Q: The target is a rhodanese-related sulfurtransferase from Halorientalis.

Target sequence: MSNTDIEAVEVARRLETDDAAELFVLDVRKERDYAQRRIPESTNVPVYEDLLQYDYSGLENHLDELPENEEIAVVCKAGVTSARAAEFLRAQGFEAKSVRNGMHAWGRVDHDMQ

Starting minibinder: SQYEALKRYQERRRAAGRASSREQLQRLLDFYRRPARRRGGAAGSDDDDLILRYLAGLIDEVDRQ

Backbone model:
């Protein structure tokens, strides 16, 4: 069991139950990709190209917008840049996990729920 | 720059009464020490030195309290 990842099905479950342990979904993809299709209730901080280069300054400039007392599920397209983001956020003291296989996995879960 | 963004964030935390703990600063220092990925390419090396010295300084401040 990986403490650093969260499955797309678990994200879907958390969003449906509206449970007291709130889940904050952070989408680091480009604004255009986020606008086309996104996890409901998610927040976009479009730092994809920064994360490809291991440049955390863009994300760091947005840390005040992130909850310090909620679990953060970070999503990208395939799980690579979101894993980098989540690791950085954990180093900054946040409870951050990467959505395993990103929006690819979410797309399958979302389809199955329709 | 990454150094300037990091410094501003840490300063905001201190001003808000939420200064990072020694454990948090150490995790962040360890994060930035990682060899190949720390640089975001070769161009990141000057920022890395500044970041490491800054974080070590904050840890020293905590250790003196």
């Amino acid at each position: 069991m990986s403490n650093t990842d969260i499955e797309a099905v678990e994200v879907a479950r958390r969003l449906e139950t509206d449970d007291a342990a709130e889940l904050f979904v952070l989408d680091v993809r480009k604004e255009r990709d986020y606008a086309q299709r996104r996890i409901p209730e998610s927040t976009n901080v479009p730092v994809y190209e920064d994360l490809l280069q291991y440049d955390y300054s863009g994300l760091e400039n947005h840390l005040d917008e992130l909850p310090e007392n909620e679990e953060i599920a970070v999503v990208c397209k395939a799980g690579v840049t979101s894993a980098r983001a989540a690791e950085f956020l954990r180093a900054q003291g946040f409870e951050a996990k990467s959505v395993r296989n990103g929006m690819h996995a979410w797309g399958r879960v979302d389809h199955d729920m329709q | 720059s990454q150094y300037e963004a990091l410094k501003r964030y840490q300063e905001r935390r201190r001003a808000a009464g939420r200064a990072s703990s020694r454990e948090q600063l150490q995790r962040l220092l360890d994060f930035y020490r990682r060899p190949a990925r720390r640089r975001g390419g070769a161009a990141g090396s000057d920022d890395d030195d500044l970041i490491l010295r800054y974080l070590a300084g904050l840890i020293d401040e905590v250790d003196r309290q």

A: All structures and binding outcomes here are computed predictions, not measurements.

Q: What does R13A do in the binder's first helix?

A: It is predicted to impair binding. The binder's Arg13 forms a salt bridge with Glu68 in a target loop. Alanine has neither the charge nor the reach to replace it, and makes no lasting contact. The starting design remains the template, the best so far on which each mutant is built.

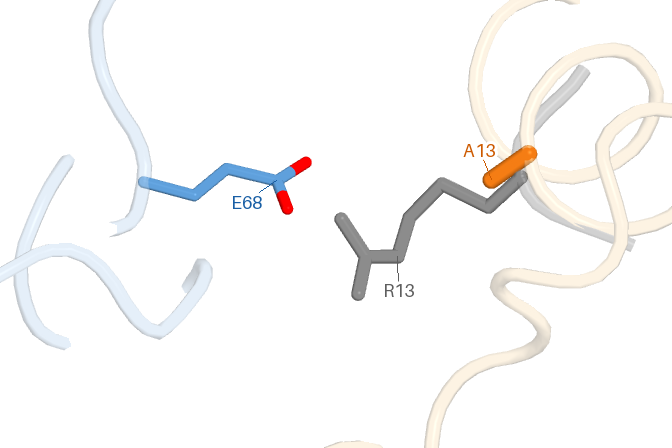
R13A near the target's Glu68, with the old side chain gray, the new one orange and target residues blue. In every panel, a dashed line is a polar contact in that particular model; a bond that most other predictions lack is treated as absent in the text.

Q: How does Q2L/L6N/G40T fare?

A: It brings a large predicted loss, with no reliable binding pose. In the template, Gln2 lies against the target's Asp55 and Ser57 and hydrogen bonds to the backbone of Tyr56, which a leucine side chain cannot do. The binder's Leu6 makes a backbone hydrogen bond to the target's Glu60, while Gly40, in a binder loop, grazes Gln53 and Tyr54. No single mutation can be blamed.

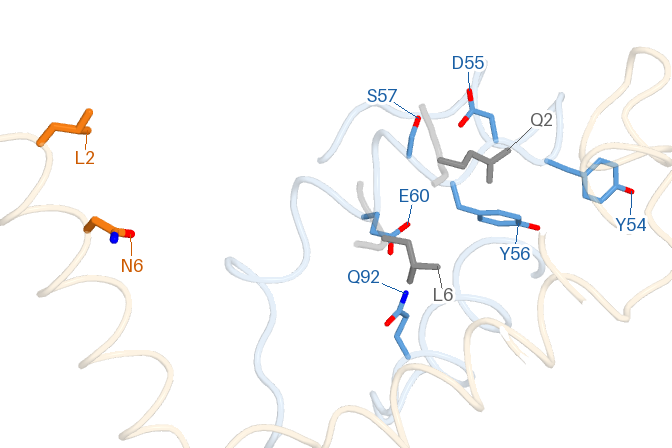
Q2L and L6N, laid onto the template's pose, near the target's Tyr54, Asp55, Tyr56, Ser57, Glu60 and Gln92.

Q: And Q10F/R18E/F31I?

A: This mutant is predicted to impair binding severely, and its placement is uncertain. The binder's Gln10 only brushes the target's Gln92, but its loop residue Arg18 pairs with Glu68, which a glutamate would tend to repel. Phe31, in the binder's second helix, rests on the target's Tyr56, Glu87, Phe88 and Ala91, a patch isoleucine may cover poorly. These effects cannot be separated here.

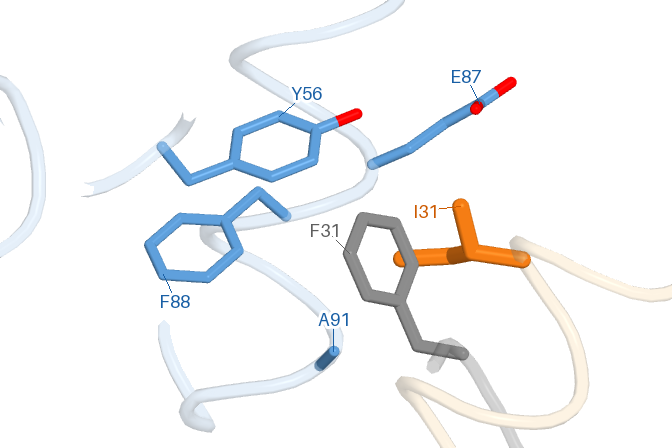
F31I beside the target's Tyr56, Glu87, Phe88 and Ala91.

Q: What about L28Y, in the second helix?

A: The predicted loss is large. The binder's Leu28 fits against the target's Ala91 and Gln92, whereas the tyrosine mutant finds no dependable pose. A bigger, rigid ring may not fit so close to the target helix.

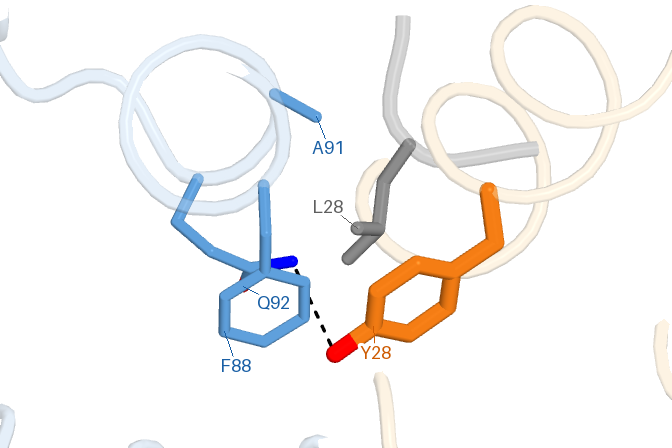
L28Y beside the target's Phe88, Ala91 and Gln92.

Q: What comes of L6Y/R13K/Q24M?

A: Another large predicted loss, again without a credible pose. Tyrosine adds bulk where the binder's Leu6 meets the target's Glu60, and lysine keeps the charge of Arg13 but has less reach toward Glu68. The binder's Gln24, in the second helix, had only skimmed the target's Ala91 and Gly93. Which mutation matters most is unresolved.

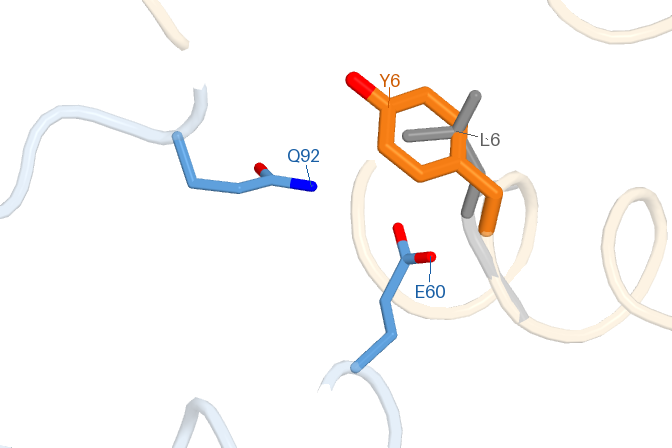
L6Y, laid onto the template's pose, near the target's Glu60 and Gln92.

Q: How does L28R compare with the template?

A: It is predicted to impair binding greatly, leaving no trustworthy pose. A long, charged side chain replaces the leucine that sat against the target's Ala91 and Gln92. Together with the tyrosine result, this suggests a preference for a nonpolar residue of moderate size.

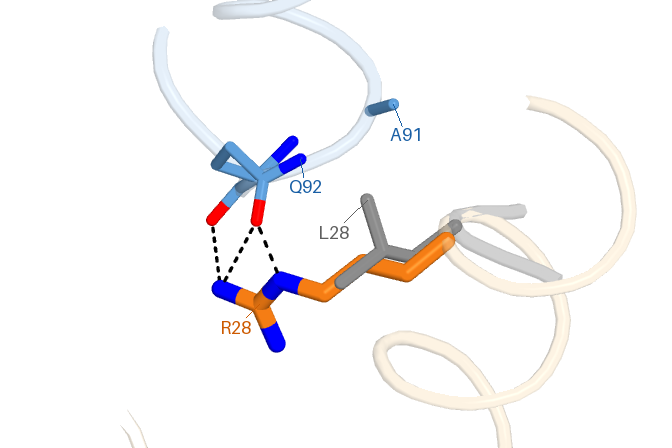
L28R beside the target's Ala91 and Gln92.

Q: What happens with F31L?

A: This mutation alone gives a large predicted loss and no convincing pose. Leucine is still hydrophobic, so the patch around the target's Tyr56 and Phe88 probably needs the broad, flat ring of the binder's Phe31.

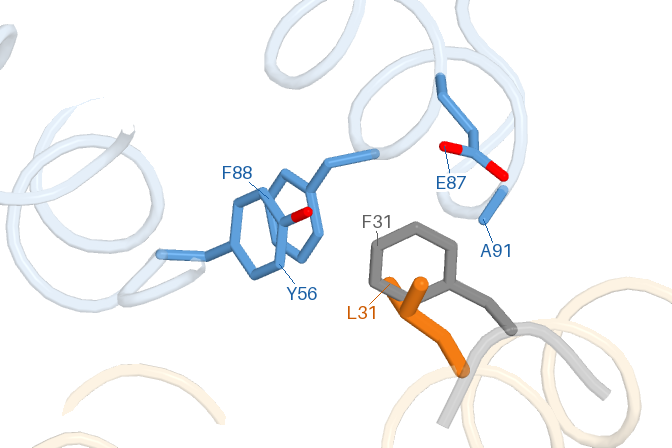
F31L beside the target's Tyr56, Glu87, Phe88 and Ala91.

Q: And L6A?

A: It is predicted to improve binding greatly, and becomes the template. The backbone hydrogen bond from the binder's Leu6 to the target's Glu60 gives way to a glancing contact from Ala6, but the binder's Tyr9 now settles against Glu60. The smaller, helix-friendly side chain may let the first helix seat better.

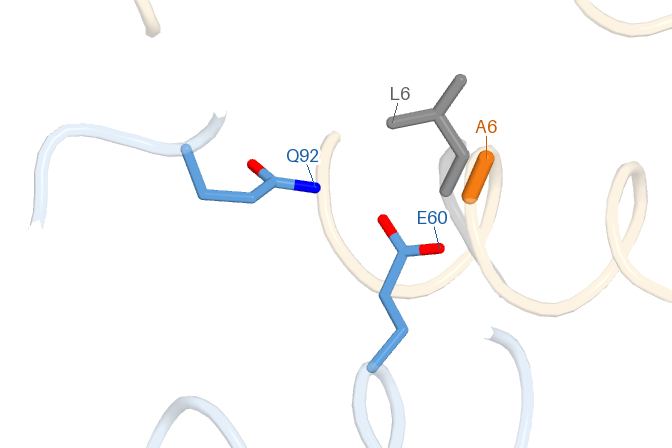
L6A near the target's Glu60 and Gln92.

Q: What does Q2I do on that template?

A: It causes a large predicted loss. The binder's Gln2 contacts the target's Asp55 and hydrogen bonds to the Tyr56 backbone. Isoleucine only grazes Asp55, Tyr56, Ser57 and Glu60, which suggests that this end of the helix depends on a polar anchor.

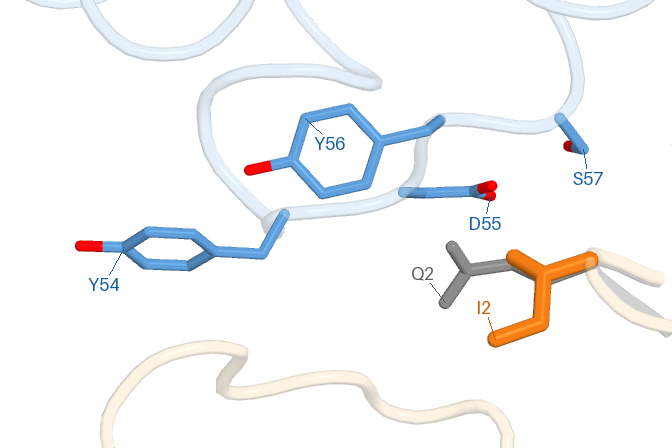
Q2I beside the target's Tyr54, Asp55, Tyr56 and Ser57.

Q: How about S20P, in the loop between the first two helices?

A: Predicted binding is essentially unchanged, so the template stays. Neither serine nor proline holds a contact with the target. Elsewhere, the binder's Gln10 gains a hydrogen bond to the target's Gln92 while Arg13 loses its salt bridge to Glu68, and the two may offset each other.

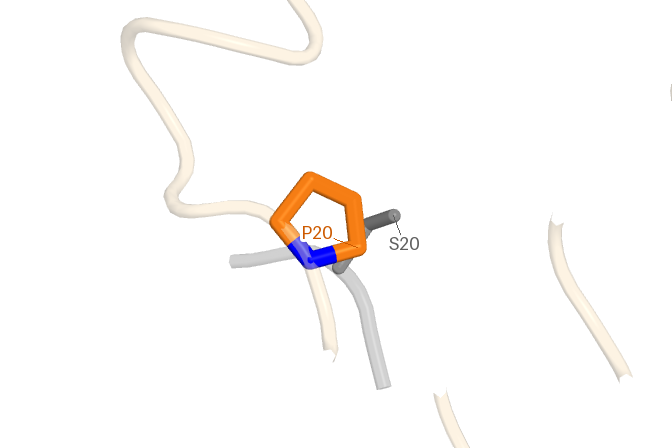
S20P, with no target residue close enough to be drawn.

Q: What follows from P35A, in the second helix?

A: A predicted gain, and the mutation is carried forward. The binder's Pro35 has no stable target contact, and Ala35 only brushes the target's Tyr54 and Tyr56. The main differences are nearby: the binder's Tyr32 now hydrogen bonds to Glu60, its Arg38 forms a salt bridge with Glu87, and its Arg39 hydrogen bonds to the Tyr54 backbone. Proline disrupts helices, so removing it plausibly brings these neighbors into position.

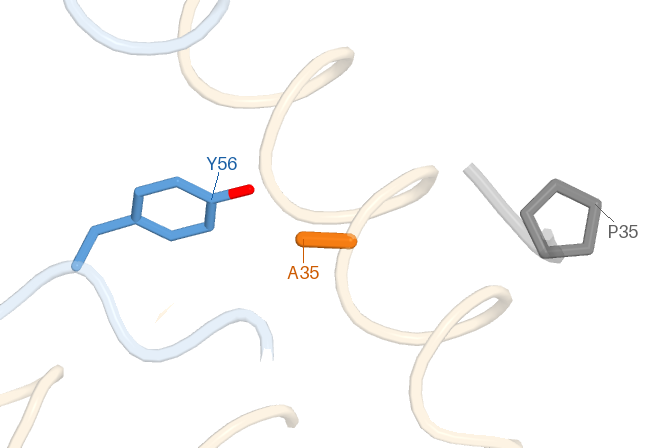
P35A near the target's Tyr56, with the old binder laid onto the new pose.

Q: And R13L?

A: It is predicted to impair binding sharply. Leucine gives up the salt bridge to the target's Glu68 and makes no steady contact in return. The binder's Tyr9 also loses its packing on Glu60, and its Arg39 no longer packs against Tyr54. As with alanine, a nonpolar residue seems a poor match for this acidic spot.

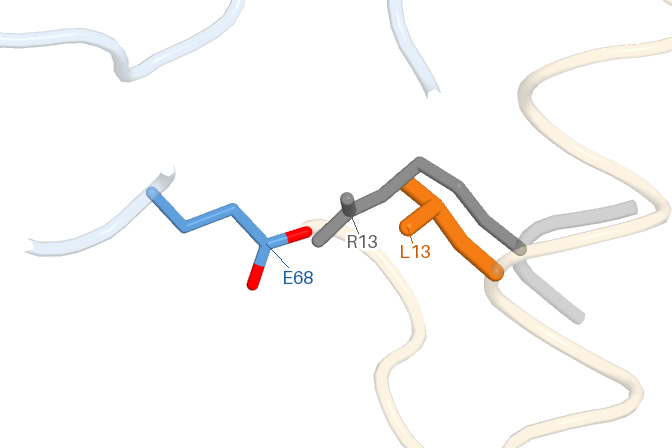
R13L near the target's Glu68.

Q: What does S1D/L28M/F31H do?

A: The result is a large predicted loss, with a shifted pose. At the binder's tip, Asp1 loses the light touch that Ser1 had on the target's Ser57. Met28 keeps the target's Gln92 but not Ala91, and His31 lies on Arg90 and Ala91, away from Tyr56 and Phe88.

The first helix changes partners too: the binder's Ala5 moves from Ser57 to Phe88, its Arg8 pairs with Glu60, its Tyr9 meets Phe94, and its Gln2 lets go of Asp55 and Tyr56. The new contacts evidently do not compensate, though no one mutation can be singled out.

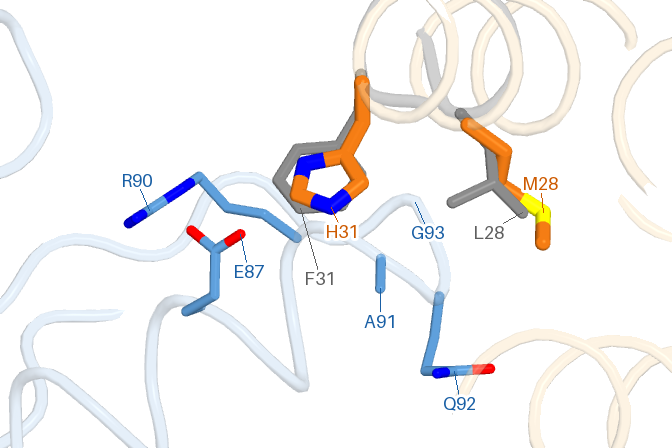
F31H and L28M near the target's Glu87, Arg90, Ala91, Gln92 and Gly93, with the old binder laid onto the new pose.

Q: How does R38Y, further along the second helix, fare?

A: It is predicted to impair binding markedly. The binder's Arg38 both leans on the target's Tyr54 and forms a salt bridge with Glu87. Tyrosine retains only the Tyr54 contact.

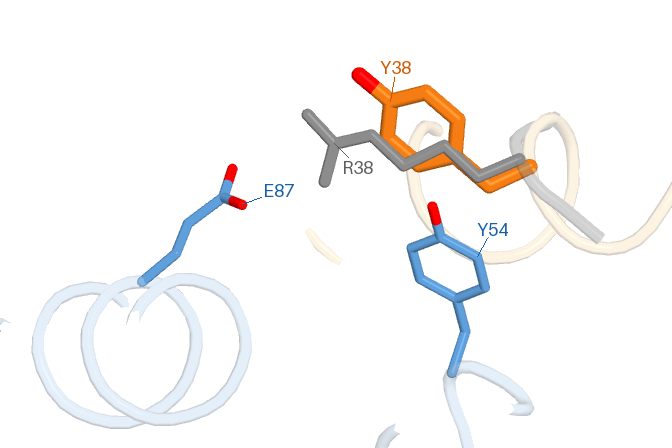
R38Y beside the target's Tyr54 and Glu87.

Q: What about R18H?

A: Predicted binding stays about level, and the template is kept. By now the binder's Arg18 only grazes the target's Glu68, so little seems to be lost when histidine makes no regular contact.

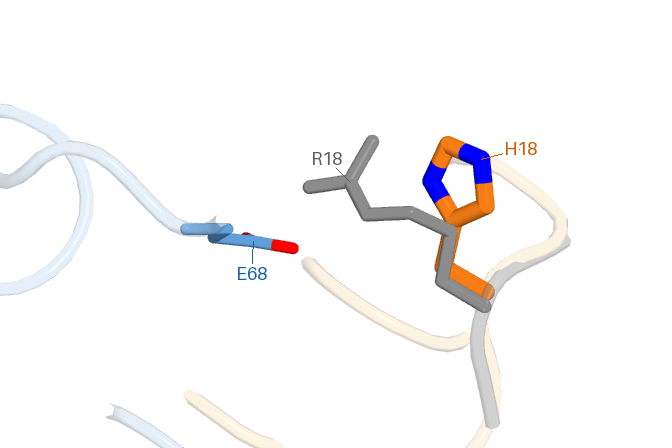
R18H near the target's Glu68.

Q: And R38I?

A: There is no appreciable predicted change, so Arg38 stays in the template. Like tyrosine, isoleucine keeps the contact with the target's Tyr54 and loses the salt bridge to Glu87. That bridge therefore cannot by itself explain the tyrosine result. The ring's shape may matter, but the contacts do not settle it.

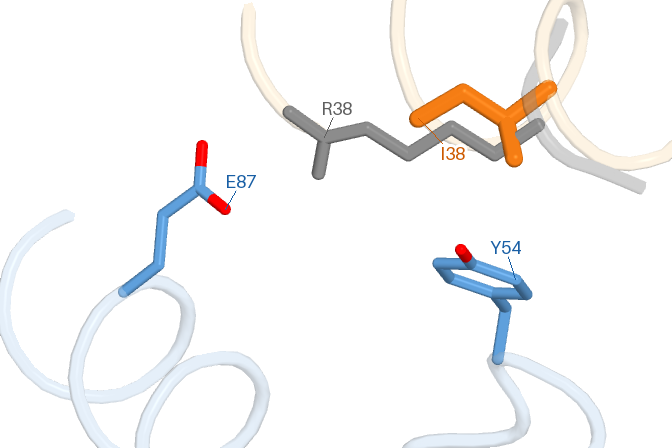
R38I beside the target's Tyr54 and Glu87.

Q: What does K7R/R18K/G41A do?

A: It is predicted to improve binding, and becomes the template. The binder's Lys18 forms a salt bridge with the target's Glu68, which Arg18 had only skimmed. Binder positions 7, in the first helix, and 41, in a loop, have no persistent target contact before or after. The bridge is a plausible contributor, but the gain belongs to the mutations as a group.

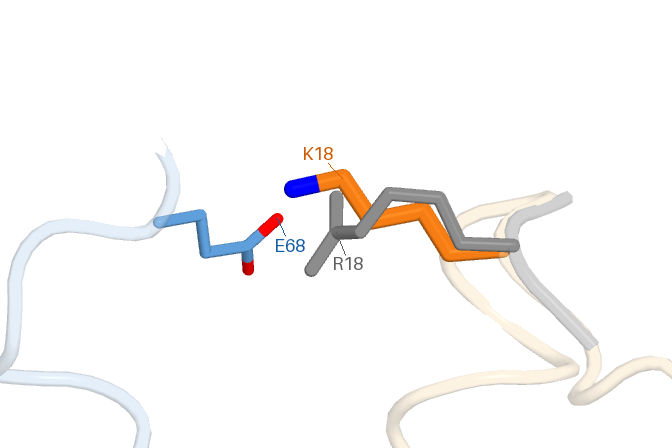
R18K near the target's Glu68.

Q: Which design is best overall?

A: That one, carrying L6A/K7R/R18K/P35A/G41A. It shows a large predicted gain over the start, with a confidently modelled interface.

Final sequence: SQYEAARRYQERRRAAGKASSREQLQRLLDFYRRAARRRGAAAGSDDDDLILRYLAGLIDEVDRQ

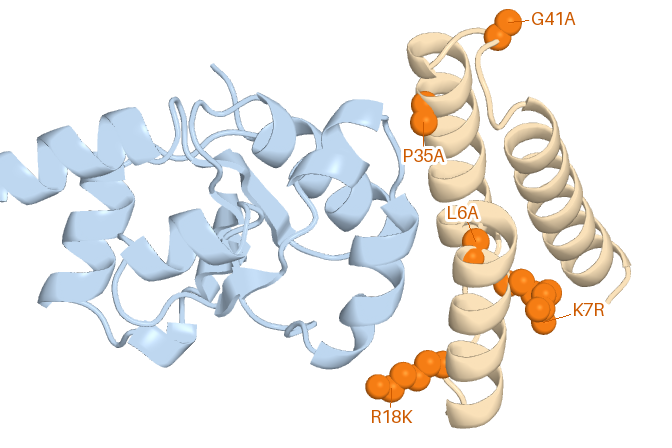
The final complex, with the target pale blue, the binder pale orange and side chains that differ from the start as orange spheres.

Q: What does this target want from a binder?

A: The predictions favor a small nonpolar core with polar contacts around it. The core is the binder's aromatic Phe31 on the target's Tyr56 and Phe88, beside Leu28 on Ala91 and Gln92. The binder's Gln2 supplies a hydrogen bond to the Tyr56 backbone, and its Tyr9 and Tyr32 meet Glu60.

Positive side chains suit the target's acidic residues: the binder's Arg12 pairs with Asp64, Arg13 and Lys18 with Glu68, and Arg34 and Arg38 with Glu87, although isoleucine is tolerated at 38. The binder's Arg39 holds the target's backbone at Gln53 and Tyr54. Alanine is favored at binder positions 6 and 35, apparently by helping its neighbors engage.

The predictions argue against nonpolar residues at binder positions 2 and 13, tyrosine or arginine at 28, replacing the ring at 31 with leucine, proline at 35 and tyrosine at 38.